# Minibinder mutations at the C-terminal strand of CWC24

A phenylalanine on a short strand near the end of the chain sits at the centre of this site on the target, pre-mRNA-splicing factor CWC24 from Vairimorpha. An isoleucine and a tyrosine flank it, and a helix and a loop lie alongside.

Target sequence: MEHKTICTPFNKTGYCKYGDACKYSHIRINTQSLENICPICRLKISSAVFTNCNHEYCKECITESKDALEKCVFCGEETHGIFYKK

Starting binder: NNNNNIIKYIIKIKKDGEIYPKTKEMEKSDSRVELIKEGIKVMKEFGADEVEIETDDGEYLLVKSAEKAEKYVDKLEQ

Here is the predicted structure of the unmutated complex.
């Protein structure tokens, strides 16, 4: 994966406490246009499951992987192999 | 007799590429932990790779690892 991870505080508000020292991408993207995009396949999610930290993934991406996703790509919290729907 | 403390759920047990749906009952709980424990119990009983649970009251749970889920539950209950 060659793409930089987006700095979430900056993306939401235009402010990041690390400023120019931040190692994440400082891009303002419409957060609704980022919703429903799976970080595994980078496609729009048609059948969603959620981690305990409430981040959305394609159900297919989760179930077709032999190994459980161990950590959330968005925030790094452990998934514990457990996924929910809303 | 109306049993307000019992919910029905469908559990889809995935093992070796096959899916085995079953209908079961459990005591109703406000806690998702009890649903997770039920999923782990069934996974261990059947040696399943994965379980998918859908309850009458609209809860959904997918468990991809009995081992990881059990460690999580054990930690929560300490």
């Amino acid at each position: 994966m060659e793409h930089k991870t987006i700095c979430t505080p900056f993306n939401k508000t235009g402010y990041c406490k690390y400023g120019d020292a931040c190692k994440y991408s400082h891009i303002r993207i419409n957060t609704q246009s980022l919703e429903n995009i799976c970080p595994i396949c980078r496609l729009k999610i048609s059948s969603a499951v959620f981690t305990n930290c409430n981040h959305e993934y394609c159900k297919e991406c989760i179930t077709e992987s032999k190994d459980a996703l161990e950590k959330c790509v968005f925030c790094g919290e452990e998934t514990h192999g457990i996924f929910y729907k809303k | 007799n109306n049993n307000n403390n019992i919910i029905k759920y469908i559990i889809k047990i995935k093992k070796d590429g096959e899916i085995y749906p079953k209908t079961k009952e459990m005591e109703k709980s406000d806690s998702r932990v009890e649903l997770i424990k039920e999923g782990i119990k069934v996974m261990k009983e059947f040696g399943a790779d994965e379980v998918e649970i859908e309850t009458d009251d609209g809860e959904y749970l997918l468990v991809k690892s009995a081992e990881k889920a059990e460690k999580y539950v054990d930690k929560l209950e300490q």

The binder's fourth strand and the loop after it form backbone hydrogen bonds with target F83 and G81. Its two helices cover target H80, I82 and Y84, and its third strand reaches K59 on the target helix. All structures and binding effects here come from calculation, not experiment. Each mutant is built on and compared with the parent sequence, the best design up to that point.

## K14P/L61Y/L62R/S65A

On the binder's fourth strand, L61 rests on target Y84, and L62 on target T63 and F83. Binder K14 and S65 only graze the target. The mutant comes out far behind in the prediction, with no reliable placement. Proline may disrupt the first strand, and arginine may fit poorly beside target F83, but the effects cannot be separated.

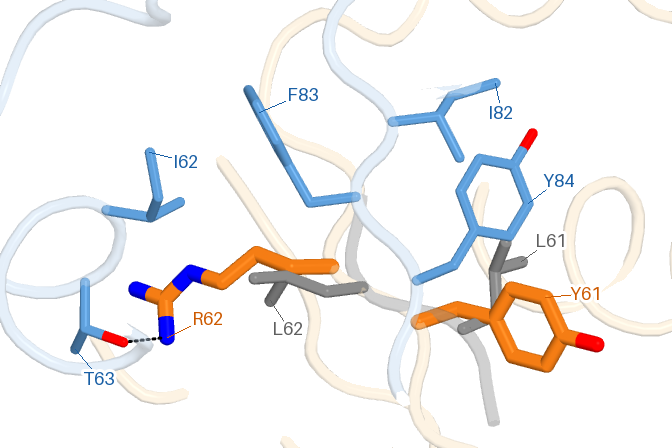
Binder L62R and L61Y near target T63, F83 and Y84, with old side chains gray, new ones orange and target residues blue. Only one of the repeated predictions is pictured each time, with dashes for its possible hydrogen bonds; the text follows the consensus of the predictions, so the two can differ.

## K14R/Y60I

Binder K14, on the first strand, brushes target T63, while Y60, on the fourth, lies against target Y84 and K85. The pair is predicted to diminish binding sharply. R14 finds no lasting partner, and I60 gains a backbone hydrogen bond with target K85 but leaves Y84. Binder K64 also loses some packing. The missing aromatic contact is one plausible cause.

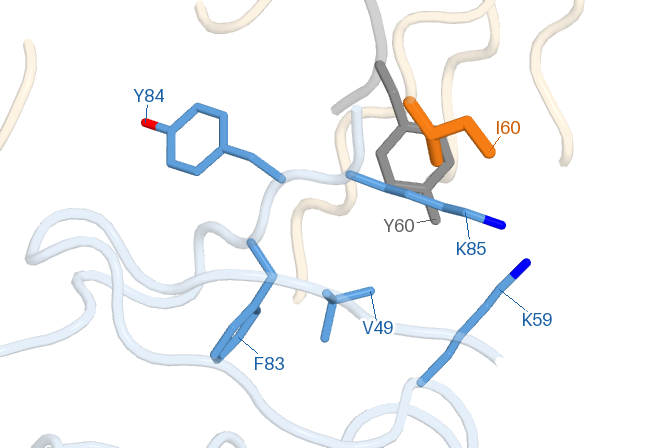
Binder Y60I beside target F83, Y84 and K85.

## I36E/E50A/E52L/L61K

Binder I36, in the first helix, covers target I82, and L61 covers target Y84. On the third strand, E50 skims target T63 and E52 forms a salt bridge with target K59. This mutant falls far behind in the prediction, and its position on the target is uncertain. Charging hydrophobic contacts and removing a salt bridge could both contribute.

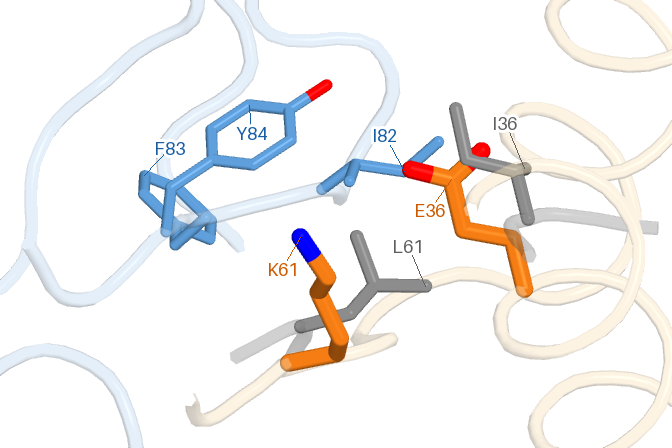
Binder L61K and I36E with target I82, F83 and Y84.

## N4G

N4 sits in the binder's N-terminal loop and has no regular contact with the target. Predicted binding is essentially unchanged, and the parent sequence stays. G4 is equally detached, which probably explains the tolerance, although binder K64 loses its packing against target T63 and G81.

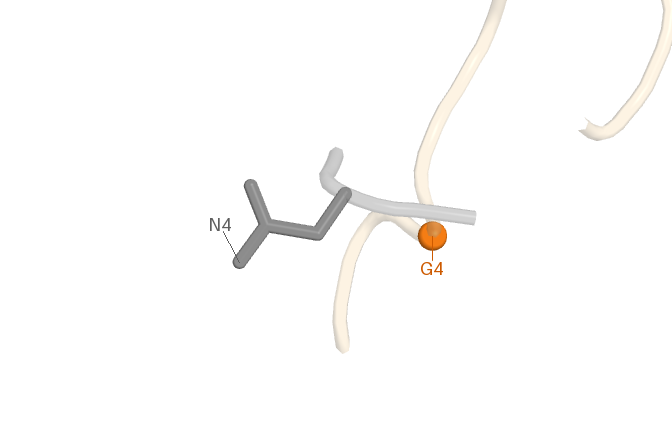
Binder N4G, with no target residue near enough to draw.

## I36L

Binder I36 reaches from the first helix to target I82. The leucine mutant comes out about level in the prediction and is not kept. L36 covers the same residue, suggesting that this patch accepts either shape of a medium-sized hydrophobic side chain.

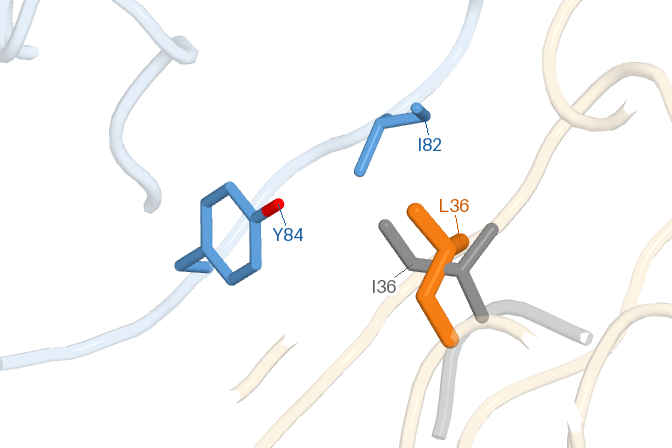
Binder I36L next to target I82 and Y84.

## I19T/S29P/K41R/E50M

Binder I19 (second strand), S29 (a loop) and K41 (first helix) make no consistent target contact, and E50 only skims target T63. Together the mutations are predicted to boost binding, and the mutant becomes the parent sequence.

M50 now packs against target T63, while the other three stay off the interface. Binder L62 gains contact with target I62, and K64 lets go of target T63. Methionine plausibly suits the threonine's methyl group better than a carboxylate does, though the other mutations may help through the fold.

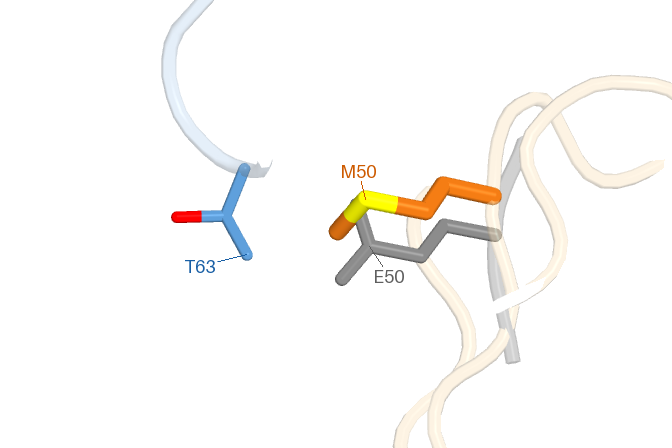
Binder E50M beside target T63.

## L62Q/A69F

Binder L62 lies against target I62 and F83. A69, in the second helix, touches target I82 and shares a backbone hydrogen bond with target H80. The prediction puts this mutant far behind, without a dependable complex. Glutamine brings a polar amide to a hydrophobic spot, and phenylalanine may be too large where the backbones meet. Either could be responsible.

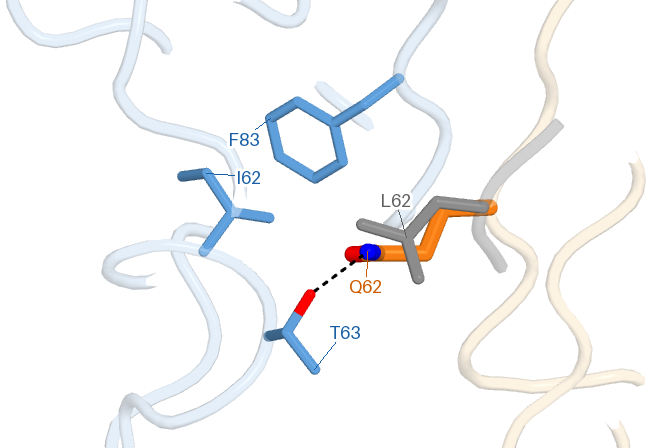
Binder L62Q among target I62, T63 and F83.

## L62W

Binder L62 touches target I62 and F83 and pairs with the F83 backbone. Tryptophan is predicted to diminish binding greatly. Yet W62 keeps the backbone bond and spreads over target V49, K59, T63, F83, Y84 and K85. These contacts do not explain the loss, though the bulky ring may strain the fit.

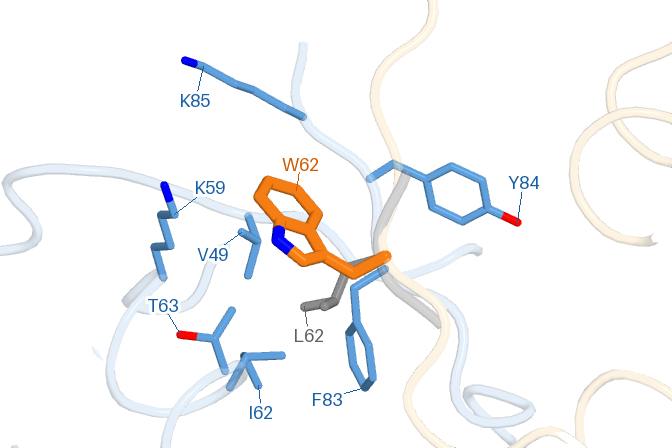
Binder L62W with target V49, K59, I62, T63, F83, Y84 and K85.

## L61V/K64R

Binder L61 rests on target Y84. K64, in the loop after the fourth strand, hydrogen-bonds to the backbone of target I62 and S65 and lies along I62, A68 and F83. The mutant comes out ahead in the prediction, and both mutations are carried forward.

R64 keeps those hydrogen bonds and adds one to the side chain of target S65, while V61 only brushes the target strand. Arginine's broad, multi-donor tip probably suits the oxygens exposed at the end of the target helix, but its effect is not separated from that of L61V.

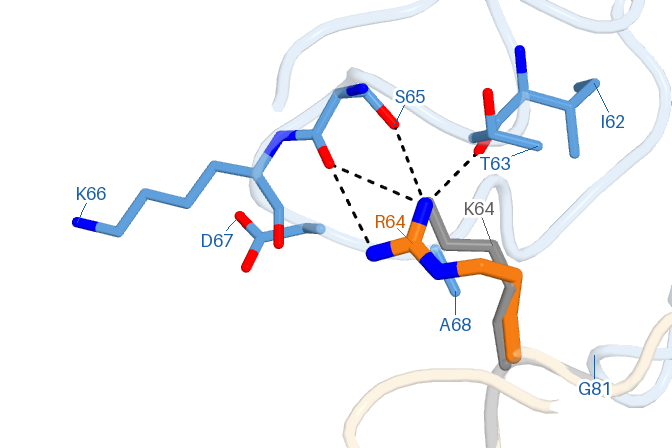
Binder K64R near target I62, S65, A68 and G81.

## Y60S/R64K/K68N/A69G

Binder Y60 covers target Y84 and K85, and R64 bonds to target I62 and S65. In the second helix, K68 touches target H80 and forms a salt bridge with target E70, while A69 meets target I82. The combination is predicted to diminish binding.

The backbone pairing survives, but S60 loses target Y84, K64 the side chain of target S65, N68 the salt bridge and G69 its packing. The cost may be spread among these losses.

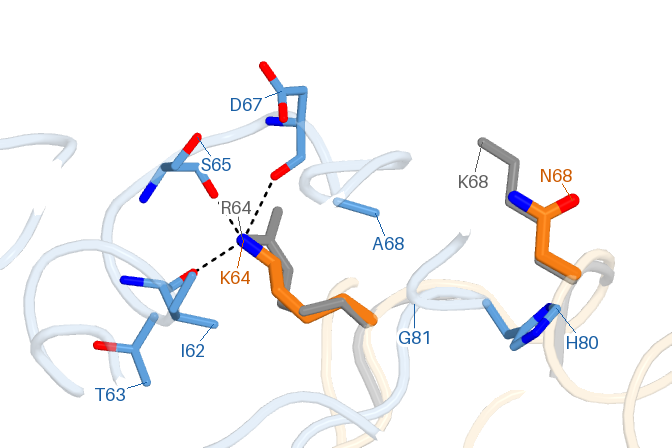
Binder R64K and K68N with target I62, S65, D67 and H80.

## R32H/E52L/Y60F/Y72M

Binder R32, in the first helix, and Y60 both touch target Y84. E52 pairs with target K59, and Y72, in the second helix, covers target H80 and I82. Predicted binding drops steeply, and no trustworthy arrangement emerges. Removing the charge opposite target K59 is one candidate cause, and altered packing along the target strand is another.

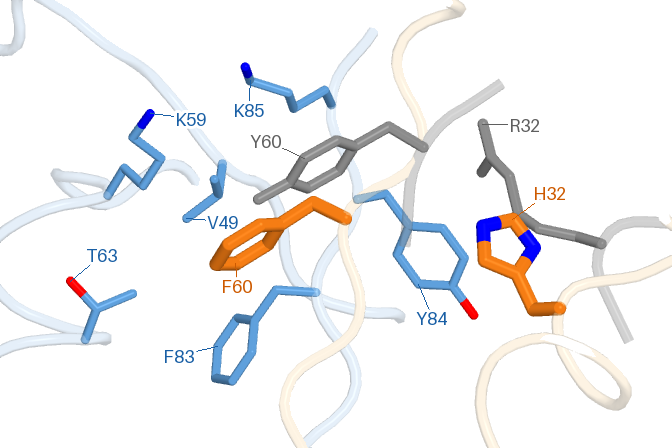
Binder Y60F and R32H near target F83, Y84 and K85.

## N5S/F46Y/L62P/R64L

Binder N5 and F46 have no stable target partners, whereas L62 and R64 pair with the backbone of target F83 and G81, respectively. This mutant lands far behind in the prediction and cannot be placed with confidence. Proline lacks the amide hydrogen used in strand pairing, and leucine cannot make arginine's side-chain hydrogen bonds, so both are likely liabilities.

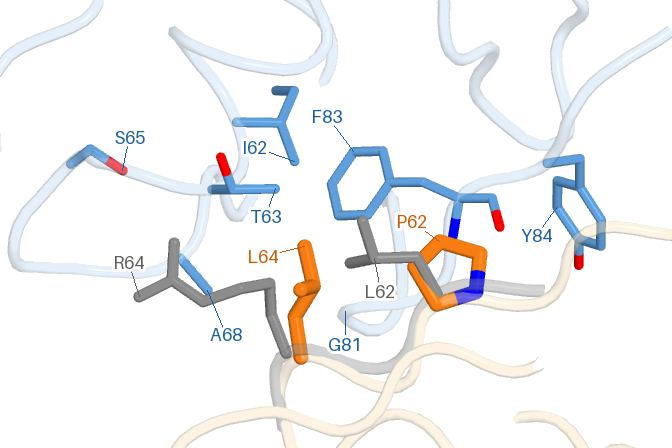
Binder R64L and L62P, overlaid on the parent sequence's pose, with target I62, S65, G81 and F83.

## R32K/L62A/R64Q/K68Y

Binder R32 touches target Y84, L62 touches target F83, R64 bonds to target I62 and S65, and K68 pairs with target E70. The mutant comes out behind in the prediction.

K32 still reaches target Y84, but A62 keeps only its backbone bond. Q64 loses the side chain of target S65 and picks up target K66, and Y68 lies over target L69, E70 and H80 without a salt bridge. The new contacts apparently fail to make up for those lost.

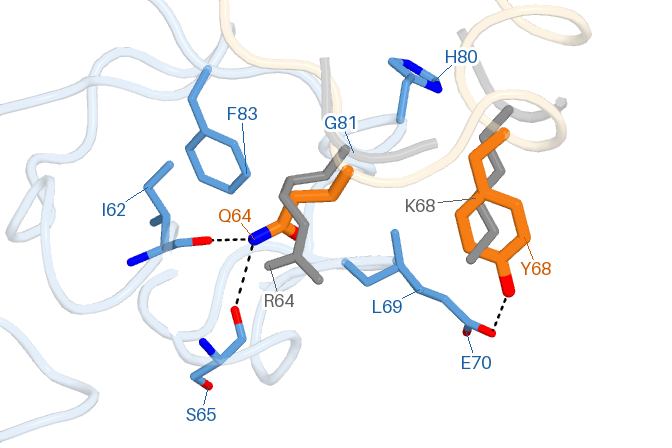
Binder R64Q and K68Y with target S65, L69, E70 and H80.

## L62H

Binder L62 meets target F83 through both backbone and side chain. With histidine there, the mutant trails far behind in the prediction. H62 keeps both contacts and also touches target I62 and T63, while binder R64 loses its bond to the side chain of target S65. A polar ring may sit poorly in this largely hydrophobic space and disturb its neighbours.

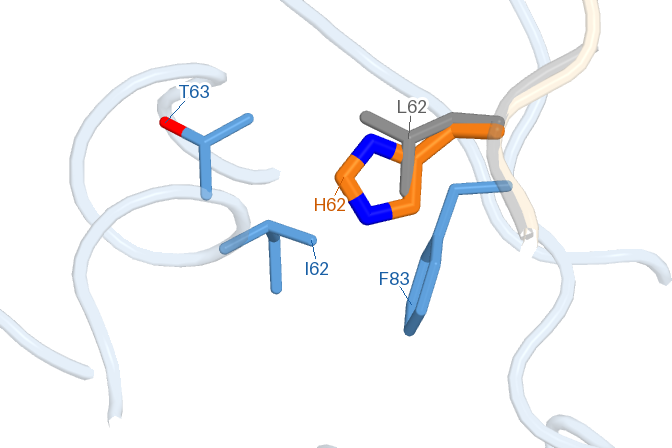
Binder L62H among target I62, T63 and F83.

## K14R

In the current parent sequence, binder K14 hydrogen-bonds to the backbone of target T63 and forms a salt bridge with target E64. Arginine is predicted to boost binding and joins the parent sequence.

R14 has the same partners, so the contacts alone do not explain the gain, though arginine may reach them with better geometry. In K14R/Y60I it had no steady partner, which suggests that its value depends on the surrounding sequence.

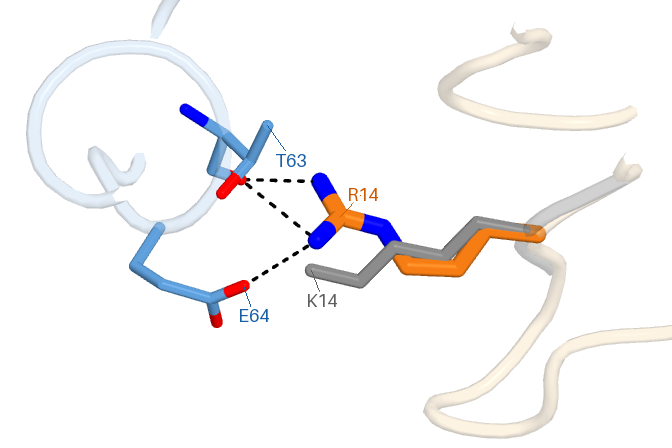
Binder K14R beside target T63 and E64.

## E52K/V61S/R64K/Y72L

Binder E52 pairs with target K59, V61 grazes the target strand, R64 bonds to target I62 and S65, and Y72 covers target H80 and I82. The set is predicted to diminish binding severely, leaving no well-defined complex. Repulsion between the new K52 and target K59 is a likely factor, though the other mutations may add to it.

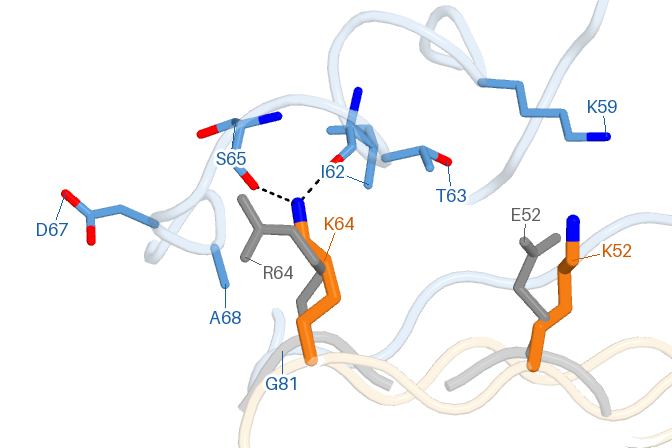
Binder R64K and E52K with target K59, I62 and S65.

## M50L/Y60A

Binder M50 rests on target T63, and Y60 on target Y84 and K85. The prediction places this mutant behind. L50 preserves its contact, whereas A60 loses target Y84 and gains a backbone bond with K85. Binder Y72 also gains a hydrogen bond to target N52. As with isoleucine and serine at position 60, the absent ring is a plausible cost, but none of these mutations is tested alone.

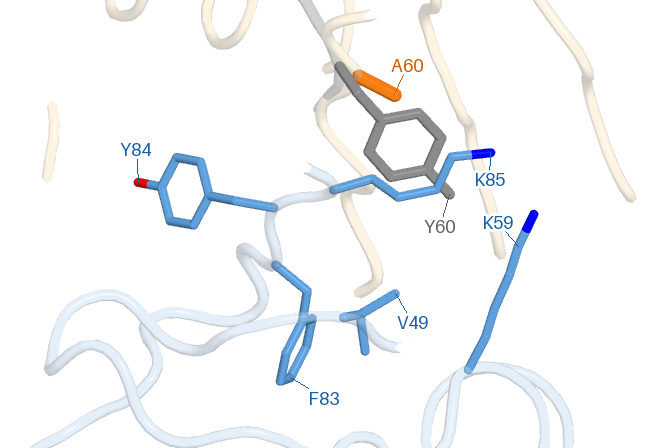
Binder Y60A near target F83, Y84 and K85.

## E52L

Binder E52 extends from the third strand to form a salt bridge with target K59. Leucine is predicted to diminish binding by a wide margin. L52 hardly reaches the lysine, and contacts gained by binder Y60 and R64 do not compensate. This single mutation points to the charge pair as important, consistent with the earlier mutants that replace E52.

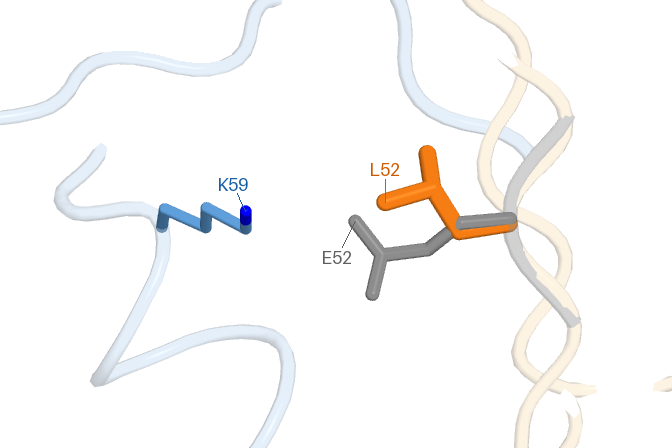
Binder E52L opposite target K59.

## R14E/M50L/V63I/R64T

Binder R14 engages target T63 and E64, M50 touches target T63, V63 skims target G81, and R64 bonds to target I62 and S65. The mutant comes out behind in the prediction.

L50 and I63 behave much like the residues they replace. E14 loses contact, perhaps repelled by target E64. T64 holds on to target A68, G81 and F83 but seems too short to reach the end of the helix. Losing the arginines is the likeliest explanation.

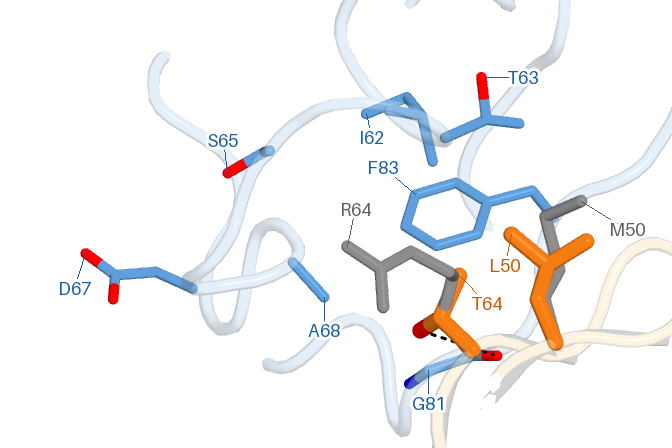
Binder R64T and M50L with target T63, A68, G81 and F83.

## What the predictions favor on this target

The best design carries K14R/I19T/S29P/K41R/E50M/L61V/K64R. It comes out far ahead of the starting binder in the prediction, with a confidently modelled interface.

Final binder: NNNNNIIKYIIKIRKDGETYPKTKEMEKPDSRVELIKEGIRVMKEFGADMVEIETDDGEYVLVRSAEKAEKYVDKLEQ

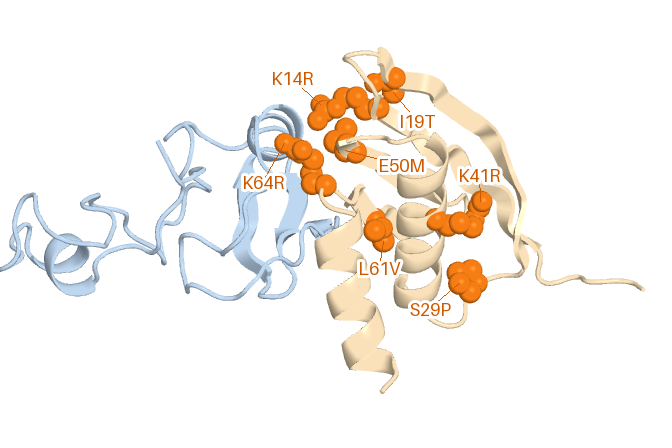
The final complex, with the target pale blue, the binder pale orange and side chains that differ from the start as orange spheres.

The predictions favor a binder whose backbone pairs with target F83, G81 and H80 through positions 62, 64 and 69. The clearest side-chain preferences, each supported by single mutations, are leucine at 62 against target F83, glutamate at 52 opposite target K59, and arginine at 14 beside target T63 and E64. Isoleucine and leucine serve about equally at 36, over target I82.

Combined mutations give more tentative support to arginine at binder position 64 for the end of the target helix, methionine at 50 against target T63, and tyrosine at 60 over target Y84. Binder R32, K68, A69 and Y72 complete the cover of target E70, H80, I82 and Y84, although none is varied alone.

The predictions argue against removing the negative charge at binder position 52 or placing a bulky or polar ring at 62, even when it touches more of the target. Proline in the pairing strand, charges on the hydrophobic contacts, bulk at 69 and shorter side chains at 60 or 64 appear only in combinations predicted to diminish binding, and are probably best avoided too.